# Side-chain edits in a minibinder against a Lactobacillaceae transcription regulator

The target was a transcription regulator from Lactobacillaceae.

Target sequence: MSPQEMKNKKLIDIFQAFINLLQVKNSETITITELTQKAGVSRTYYYKHFTTFDDIISEFEMLSIIKYIRQLPNQAKLNFSTLMEHYFQLALSNIDSQLTLLRSGKEQVMIKSFVTTYQYLLQNDMLIKFSKNGRSEDKYWADFIAGAVVNTSLGWLKRGATETPRYMGEKMASFLELN

Starting binder: DMTEEEQKEVGEDLYLEYVEKVGNEAELDKEELFDKFIEAYKENPEIFEELLKDYDEETRKFFKELLNQ

This is the structural model for those sequences.
Amino acid sequence: MSPQEMKNKKLIDIFQAFINLLQVKNSETITITELTQKAGVSRTYYYKHFTTFDDIISEFEMLSIIKYIRQLPNQAKLNFSTLMEHYFQLALSNIDSQLTLLRSGKEQVMIKSFVTTYQYLLQNDMLIKFSKNGRSEDKYWADFIAGAVVNTSLGWLKRGATETPRYMGEKMASFLELN
Amino acid sequence: DMTEEEQKEVGEDLYLEYVEKVGNEAELDKEELFDKFIEAYKENPEIFEELLKDYDEETRKFFKELLNQ
Repeated sequence: MSPQEMKNKKLIDIFQAFINLLQVKNSETITITELTQKAGVSRTYYYKHFTTFDDIISEFEMLSIIKYIRQLPNQAKLNFSTLMEHYFQLALSNIDSQLTLLRSGKEQVMIKSFVTTYQYLLQNDMLIKFSKNGRSEDKYWADFIAGAVVNTSLGWLKRGATETPRYMGEKMASFLELN
Repeated sequence: DMTEEEQKEVGEDLYLEYVEKVGNEAELDKEELFDKFIEAYKENPEIFEELLKDYDEETRKFFKELLNQ
């Protein structure tokens, strides 16, 4: 196992432990000790990497998109529709954790995580820019899109995710007149 | 105070940080990580002392004393 794979495994394990605990108890009652014991990691690992439990959600979502991007052909950039298709695919693949986060009142954490991830992609020149009326780098744009997409995704999952991720990605682009 | 399990995990994590810093992507065996940490720390104490700056005082003190014995 590579060093990076070993680091990723710890993040995946603590995220899954957090989800499992949220399914049976209130977020405010979860302790660092019980979380780290369930994840098979130390409290020292927790304190080095996270300030709050919510940071685990954000770090996990960032890892997921980085892994997707690294699998793309070299020089590939994402248009909005394709980026959204991937977002909906990840949401569907993680439906149990997504719905657990929703039931635990973590919508704002998911929105903030989306904003952070979207800004990362912009800063690393990984998106096809749209420029006519859009300022995809505007500070309010990421907030606006994150709110709309996260809310739409959670509603889609609650209703059984009957449409494909591709359909949903195209729908998001269509609503915003983007590709 | 850190348990033996915590001490071992931190040493393993420090080794993973060390290999990232030196650009070594070679495959690793989980069971070898702590022994590799001890060997690397003895050979490159200054690198690990810098990596330990991101850890709390108790952790830094423990590993400094471990290798000064």

All structures here are predictions, and the binding outcomes were computed from their interfaces rather than measured.

1. Were the binder to take on L16Y/E27L, the predicted result would be weaker binding. Leu16, on the binder's first helix, had rested against target Pro3, Met6 and Lys7, while loop residue Glu27 hydrogen-bonded to the backbone of target Met1 and Ser2. The candidate could not be placed reliably. Tyrosine may have been too bulky, and a leucine side chain cannot hydrogen-bond, but the two effects were not separated.

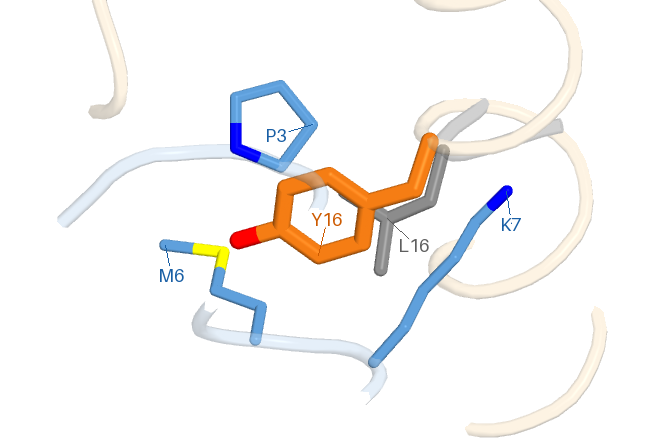
L16Y overlaid on the starting pose, with the old side chain in gray, the new one in orange, and target Pro3, Met6 and Lys7 in blue. In every panel, a dashed line is a polar contact in that particular model; a bond that most other predictions lack is treated as absent in the text.

2. E6N/D29A: a worse binder, by prediction. Glu6 in the binder's first helix had leaned on target Ser42, and Asp29 in the following loop only grazed target Met6. Both edits removed negative charge from a binder facing several lysines and an arginine, which may have mattered, but there was no trustworthy complex to inspect.

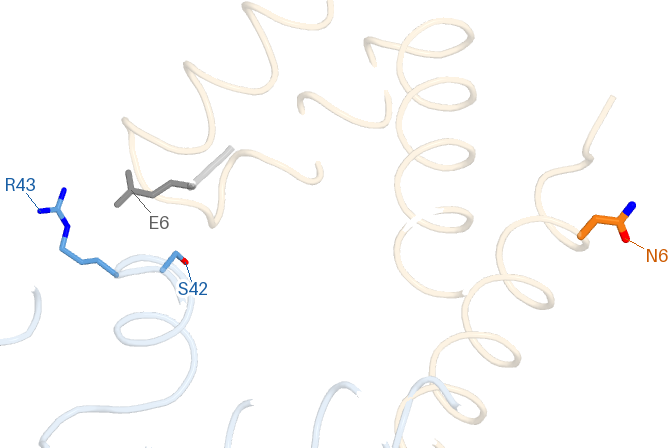
E6N overlaid on the starting pose, beside target Ser42 and Arg43.

3. With E20L, the complex was expected to form more readily. Glu20, late in the binder's first helix, had made a salt bridge with target Lys7, whereas leucine settled against target Pro3 and Gln4. Covering the nonpolar proline ring was presumably worth more than an ion pair competing with water. Although binder Glu6 lost its packing on target Ser42, and binder Leu16 no longer lay against Lys7, this candidate became the incumbent.

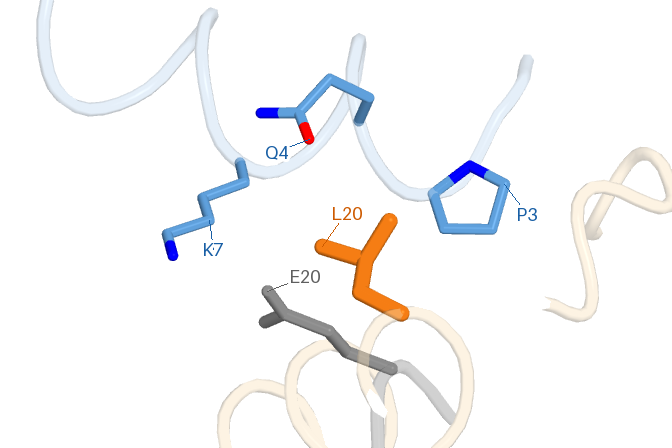
E20L with target Pro3, Gln4 and Lys7.

4. Put simply, L20D made the modelled binder stick far less tightly. The leucine's contact with target Pro3 and Gln4 disappeared, and the binder took up a different pose with its Asp20 against target Ser42. A short, charged side chain is a poor cover for proline, which supported the idea that this position helped locate the binder through nonpolar contact.

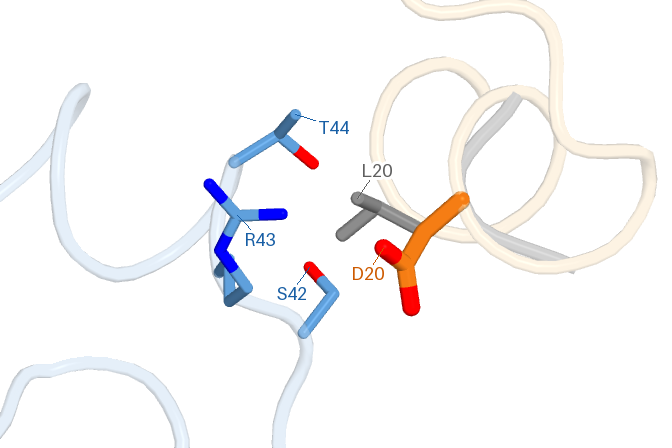
L20D with target Ser42, Arg43 and Thr44, the earlier binder superposed on the candidate's pose.

5. When D13E/L20N was introduced, the computed verdict was severe impairment. Asp13, midway along the binder's first helix, had paired with target Lys10. Glutamate kept that charge on a longer arm, while asparagine put a polar amide where leucine had covered target Pro3. No dependable pose emerged. Losing Leu20 seemed the likelier cause, although a cost from D13E could not be excluded.

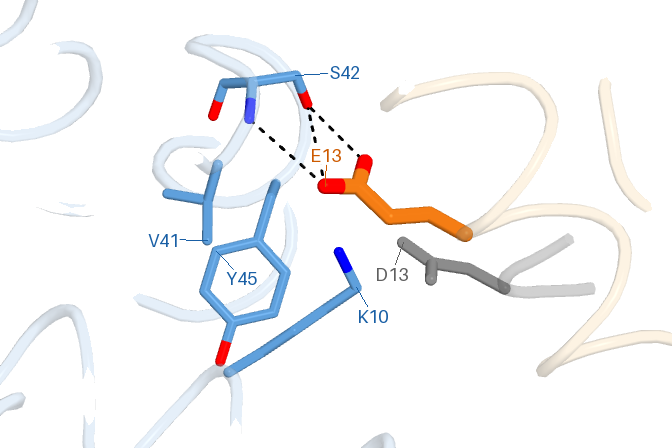
D13E with target Lys10, Val41, Ser42 and Tyr45.

6. The sequence containing L16M/E17N/L20S/E25D was predicted to bind much more loosely. It altered both binder leucines around target Pro3, removed the charge with which binder Glu17 had paired with target Lys48, and shortened Glu25 in the binder's loop. Its placement on the target was uncertain. Once again a polar residue at position 20 accompanied a large loss, but any of the edits could have contributed.

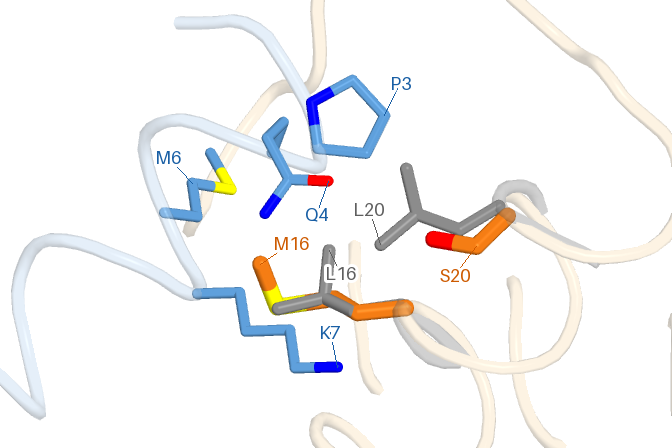
L16M and L20S overlaid on the incumbent's pose, with target Pro3, Gln4, Met6 and Lys7.

7. Were the binder to take on E9L/L28V, the result would be an improvement in predicted binding. Glu9, on the binder's first helix, had made a salt bridge with target Lys10 and hydrogen bonds to Ser42; leucine instead lay against target Val41 and Ser42. In the binder's loop, Val28 kept the backbone hydrogen bond to target Met1 and the contact with Met6, but gave up Pro3. Nearby, binder Asp13 gained packing against target Lys10, and binder Lys30 came close to that same positive charge. Binder Glu27 lost its hydrogen bond to Met1 but drew away from the like-charged target Glu5. Another exchange of polar for nonpolar contact may explain the gain, though neither edit was tested alone. Both were carried forward.

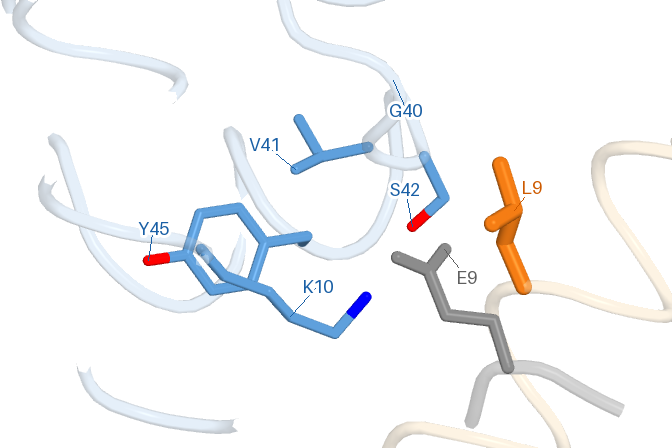
E9L with target Lys10, Gly40, Val41, Ser42 and Tyr45.

8. E25P: a worse binder than the new incumbent, as computed. Glutamate and proline alike only brushed target Ser2 and Pro3, and binder Lys30 actually moved away from target Lys10, so the contacts did not explain the loss. Proline restricts the backbone and might have disturbed the binder's loop.

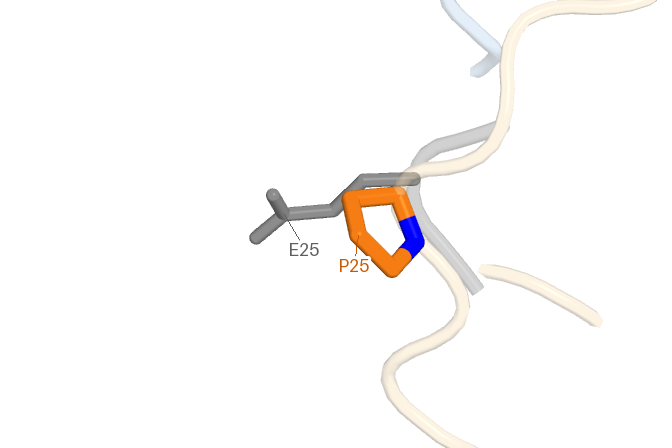
E25P, with no target residue near enough to be drawn.

9. With E25A/Y55W, the complex was expected to form much less readily. Tyr55, in a later loop of the binder, had rested on target Thr44 and Lys48, and the candidate found no convincing pose. The larger indole may not have fitted there. However, binder position 25 had just proved sensitive despite its marginal contact, so tryptophan could not take all the blame.

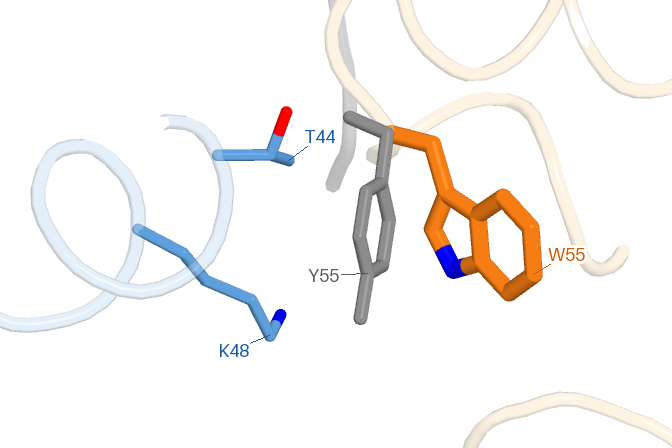
Y55W overlaid on the incumbent's pose, beside target Thr44 and Lys48.

10. Put simply, V28I left the binder predicted to stick about as before. The hydrogen bond to target Met1 survived, as one would expect for an interaction between backbones, while the side chain exchanged target Met6 for Pro3. Either branched, nonpolar residue seemed adequate, and the incumbent kept valine.

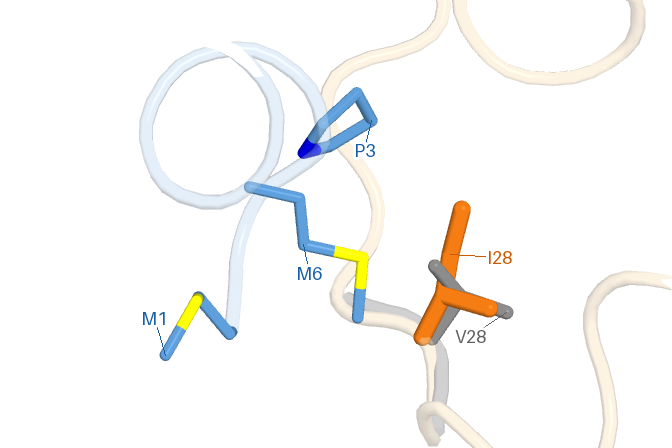
V28I with target Met1, Pro3 and Met6.

11. When M2L was introduced, the verdict for predicted binding was a large impairment. Met2, near the binder's amino terminus, had made only glancing contact with target Thr44, yet the leucine candidate could not be positioned with confidence. So slight a contact did not account for so large an effect.

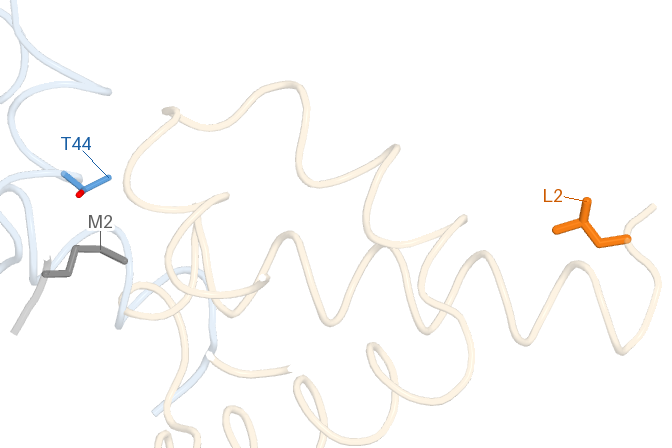
M2L overlaid on the incumbent's pose, near target Thr44.

12. The sequence containing E6M/D13E/E25D/T59S bound far more loosely in the prediction. In the incumbent, Glu6 lay against target Ser42 and Arg43; methionine scarcely reached Ser42. Binder Val10 lost its packing on target Thr44, and Ser59, in the binder's fourth helix, lacked the faint contact threonine had made there. On the other hand, binder Glu13 kept the salt bridge to target Lys10 and added hydrogen bonds to Ser42, and binder Asp25 bonded to the backbone of target Gln4. The added hydrogen bonds apparently could not offset the looser fit, though no single edit could be held responsible.

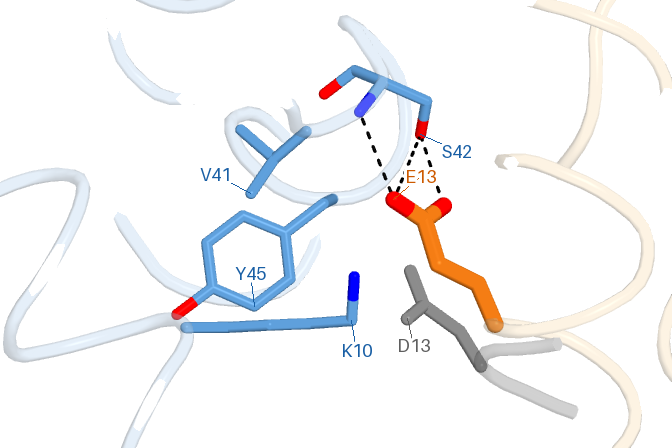
D13E beside target Lys10, Val41, Ser42 and Tyr45.

13. With E27V, the modelled complex formed less readily. Valine still lay against target Met1, as glutamate had, but the neighbouring binder Val28 lost its hold on target Met6. A side chain branched so close to the backbone may have shifted the loop, passing the cost to the residue next door.

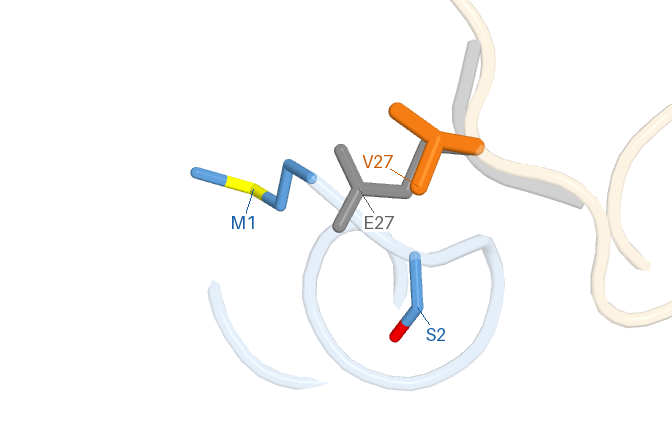
E27V with target Met1 and Ser2.

14. Put simply, E25W was predicted to make the binder stick much less tightly. Glutamate had skimmed target Ser2 and Pro3, and tryptophan, for all its size, only skimmed Pro3. Again the contacts offered little explanation. Since proline also fared worse here, the glutamate may have served the binder through its charge or its influence on the loop's shape.

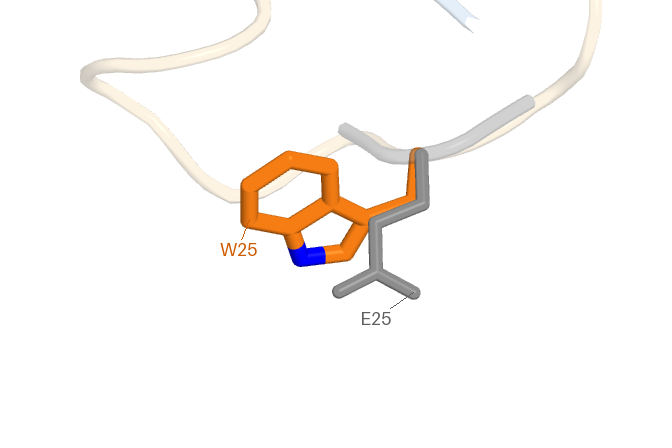
E25W, with no target residue close enough to appear.

15. When E6D/V19A/A26T/R60Y was introduced, the computed verdict was improvement. Binder Asp6 stayed against target Ser42 and formed a salt bridge with Arg43, which the longer glutamate had merely lain against. Binder Ala19 preserved valine's contact with target Pro3, Thr26 remained at the fringe of that proline, and neither arginine nor tyrosine at position 60 engaged the target consistently. The salt bridge from binder Asp54 to target Lys48 was lost. A better-placed carboxylate at position 6 was the most visible explanation, but it was not isolated, and all four edits passed into the incumbent.

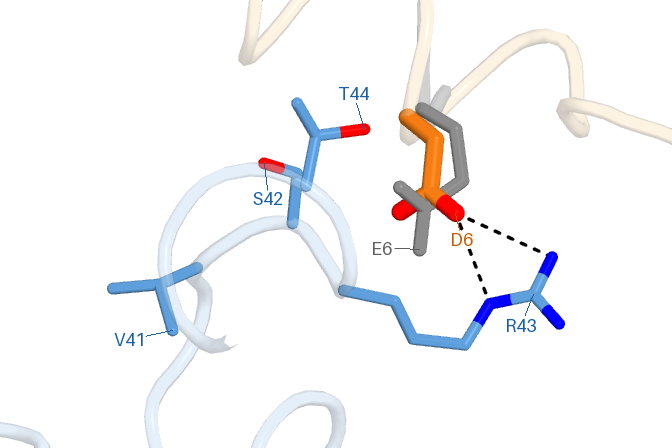
E6D with target Val41, Ser42, Arg43 and Thr44.

16. Were the binder to take on L16F/E25N/L33G/D56N, a large loss of binding would be expected. Binder Leu16 and Leu33, the latter on the second helix, had both lain against target Met6, while binder Glu25 and Asp56 were peripheral, near target Pro3 and Thr44 respectively. No reliable complex was obtained. Enlarging one leucine and stripping away the other plausibly spoiled the seat for Met6, although the edit at sensitive position 25 may also have contributed.

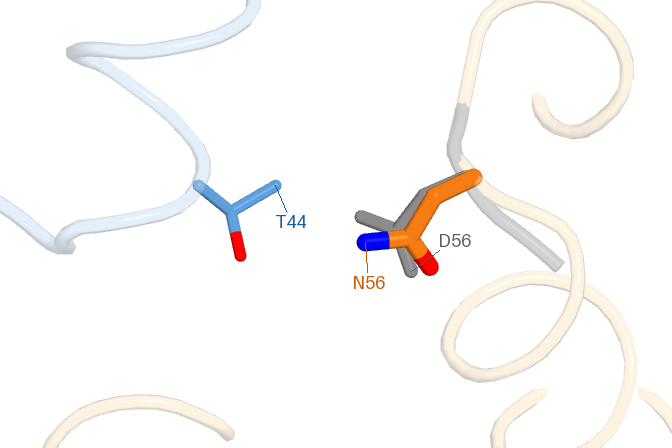
D56N overlaid on the incumbent's pose, near target Thr44.

17. L9G/K30G: a far worse binder, by prediction. Binder Gly9 hardly reached target Ser42, where leucine had covered both it and Val41, and binder Asp6 also lost its packing on Ser42. Removing binder Lys30 took away a positive charge near target Lys10, but any benefit was overwhelmed. Both glycines fell in helices, so added flexibility may have compounded the lost contact.

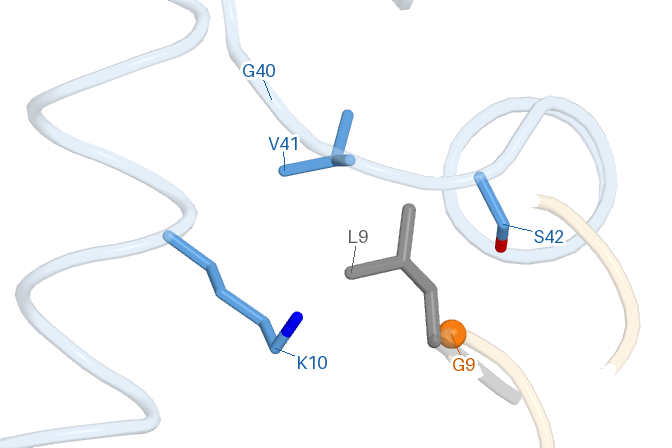
L9G with target Lys10, Gly40, Val41 and Ser42.

18. With D1G/D6E/L9D/E25D, the complex was predicted to form far less readily. Binder Asp9 made a salt bridge to target Lys10 and hydrogen bonds to Ser42, much as the starting glutamate had, and binder Asp25 stayed peripheral. But the pose shifted, and binder positions 1 and 6 both let go of target Arg43. Binder Asp13, Leu20 and Val28 also lost their packing on target Lys10, Pro3 and Met6, respectively. As in candidate 12, attractive local polar bonds came with a poorer fit elsewhere, and the edits' separate shares were unknown.

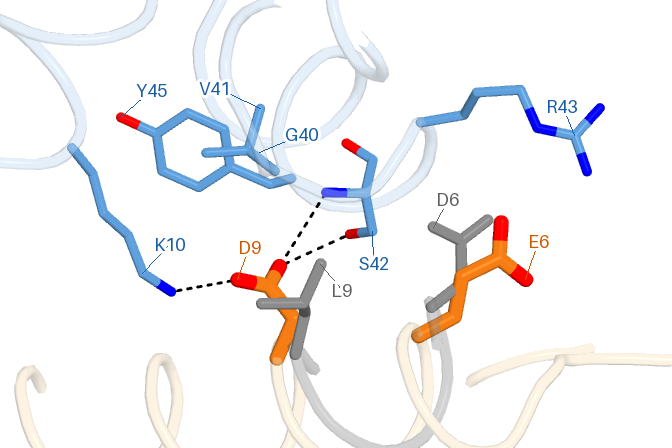
L9D and D6E with target Lys10, Val41, Ser42 and Arg43.

The best design overall was candidate 15, which carried E6D/E9L/V19A/E20L/A26T/L28V/R60Y relative to the start. Its predicted binding was far better than the starting binder's, and its interface was modelled with confidence.

Final binder: DMTEEDQKLVGEDLYLEYALKVGNETEVDKEELFDKFIEAYKENPEIFEELLKDYDEETYKFFKELLNQ

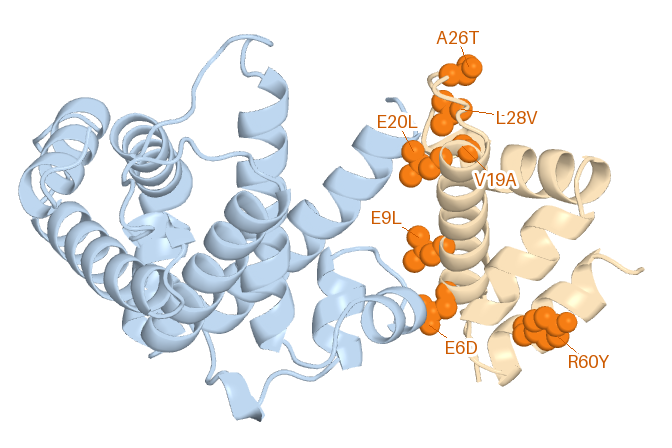
The whole final complex, with the target in pale blue, the binder in pale orange, and side chains that differ from the start as orange spheres.

Around the target's amino terminus, the predictions favored a nonpolar surface of moderately sized side chains: binder Leu16, Ala19 and Leu20 around target Pro3, and binder Leu16, Val28 and Leu33 around target Met6. Leucine at position 20 had the clearest support, since it outranked both acidic residues in single edits. Position 28 accepted valine or isoleucine, with its backbone hydrogen-bonded to target Met1.

Across the rest of the site, they favored a mixture of packing and complementary charge. Binder Leu9 covered target Val41 and Ser42, binder Val10 and Tyr55 met target Thr44, and aspartates at binder positions 6 and 13 paired with target Arg43 and Lys10. These preferences were less certain, resting on grouped edits or on the modelled contacts alone.

The predictions argued against polar residues at binder position 20 and, more tentatively, against aromatic rings at 16, glycine in the contacting helices, and new hydrogen bonds gained at the expense of packing. They also favored keeping binder Met2, Glu25 and Glu27, where single edits lowered predicted binding even though the direct contacts looked modest.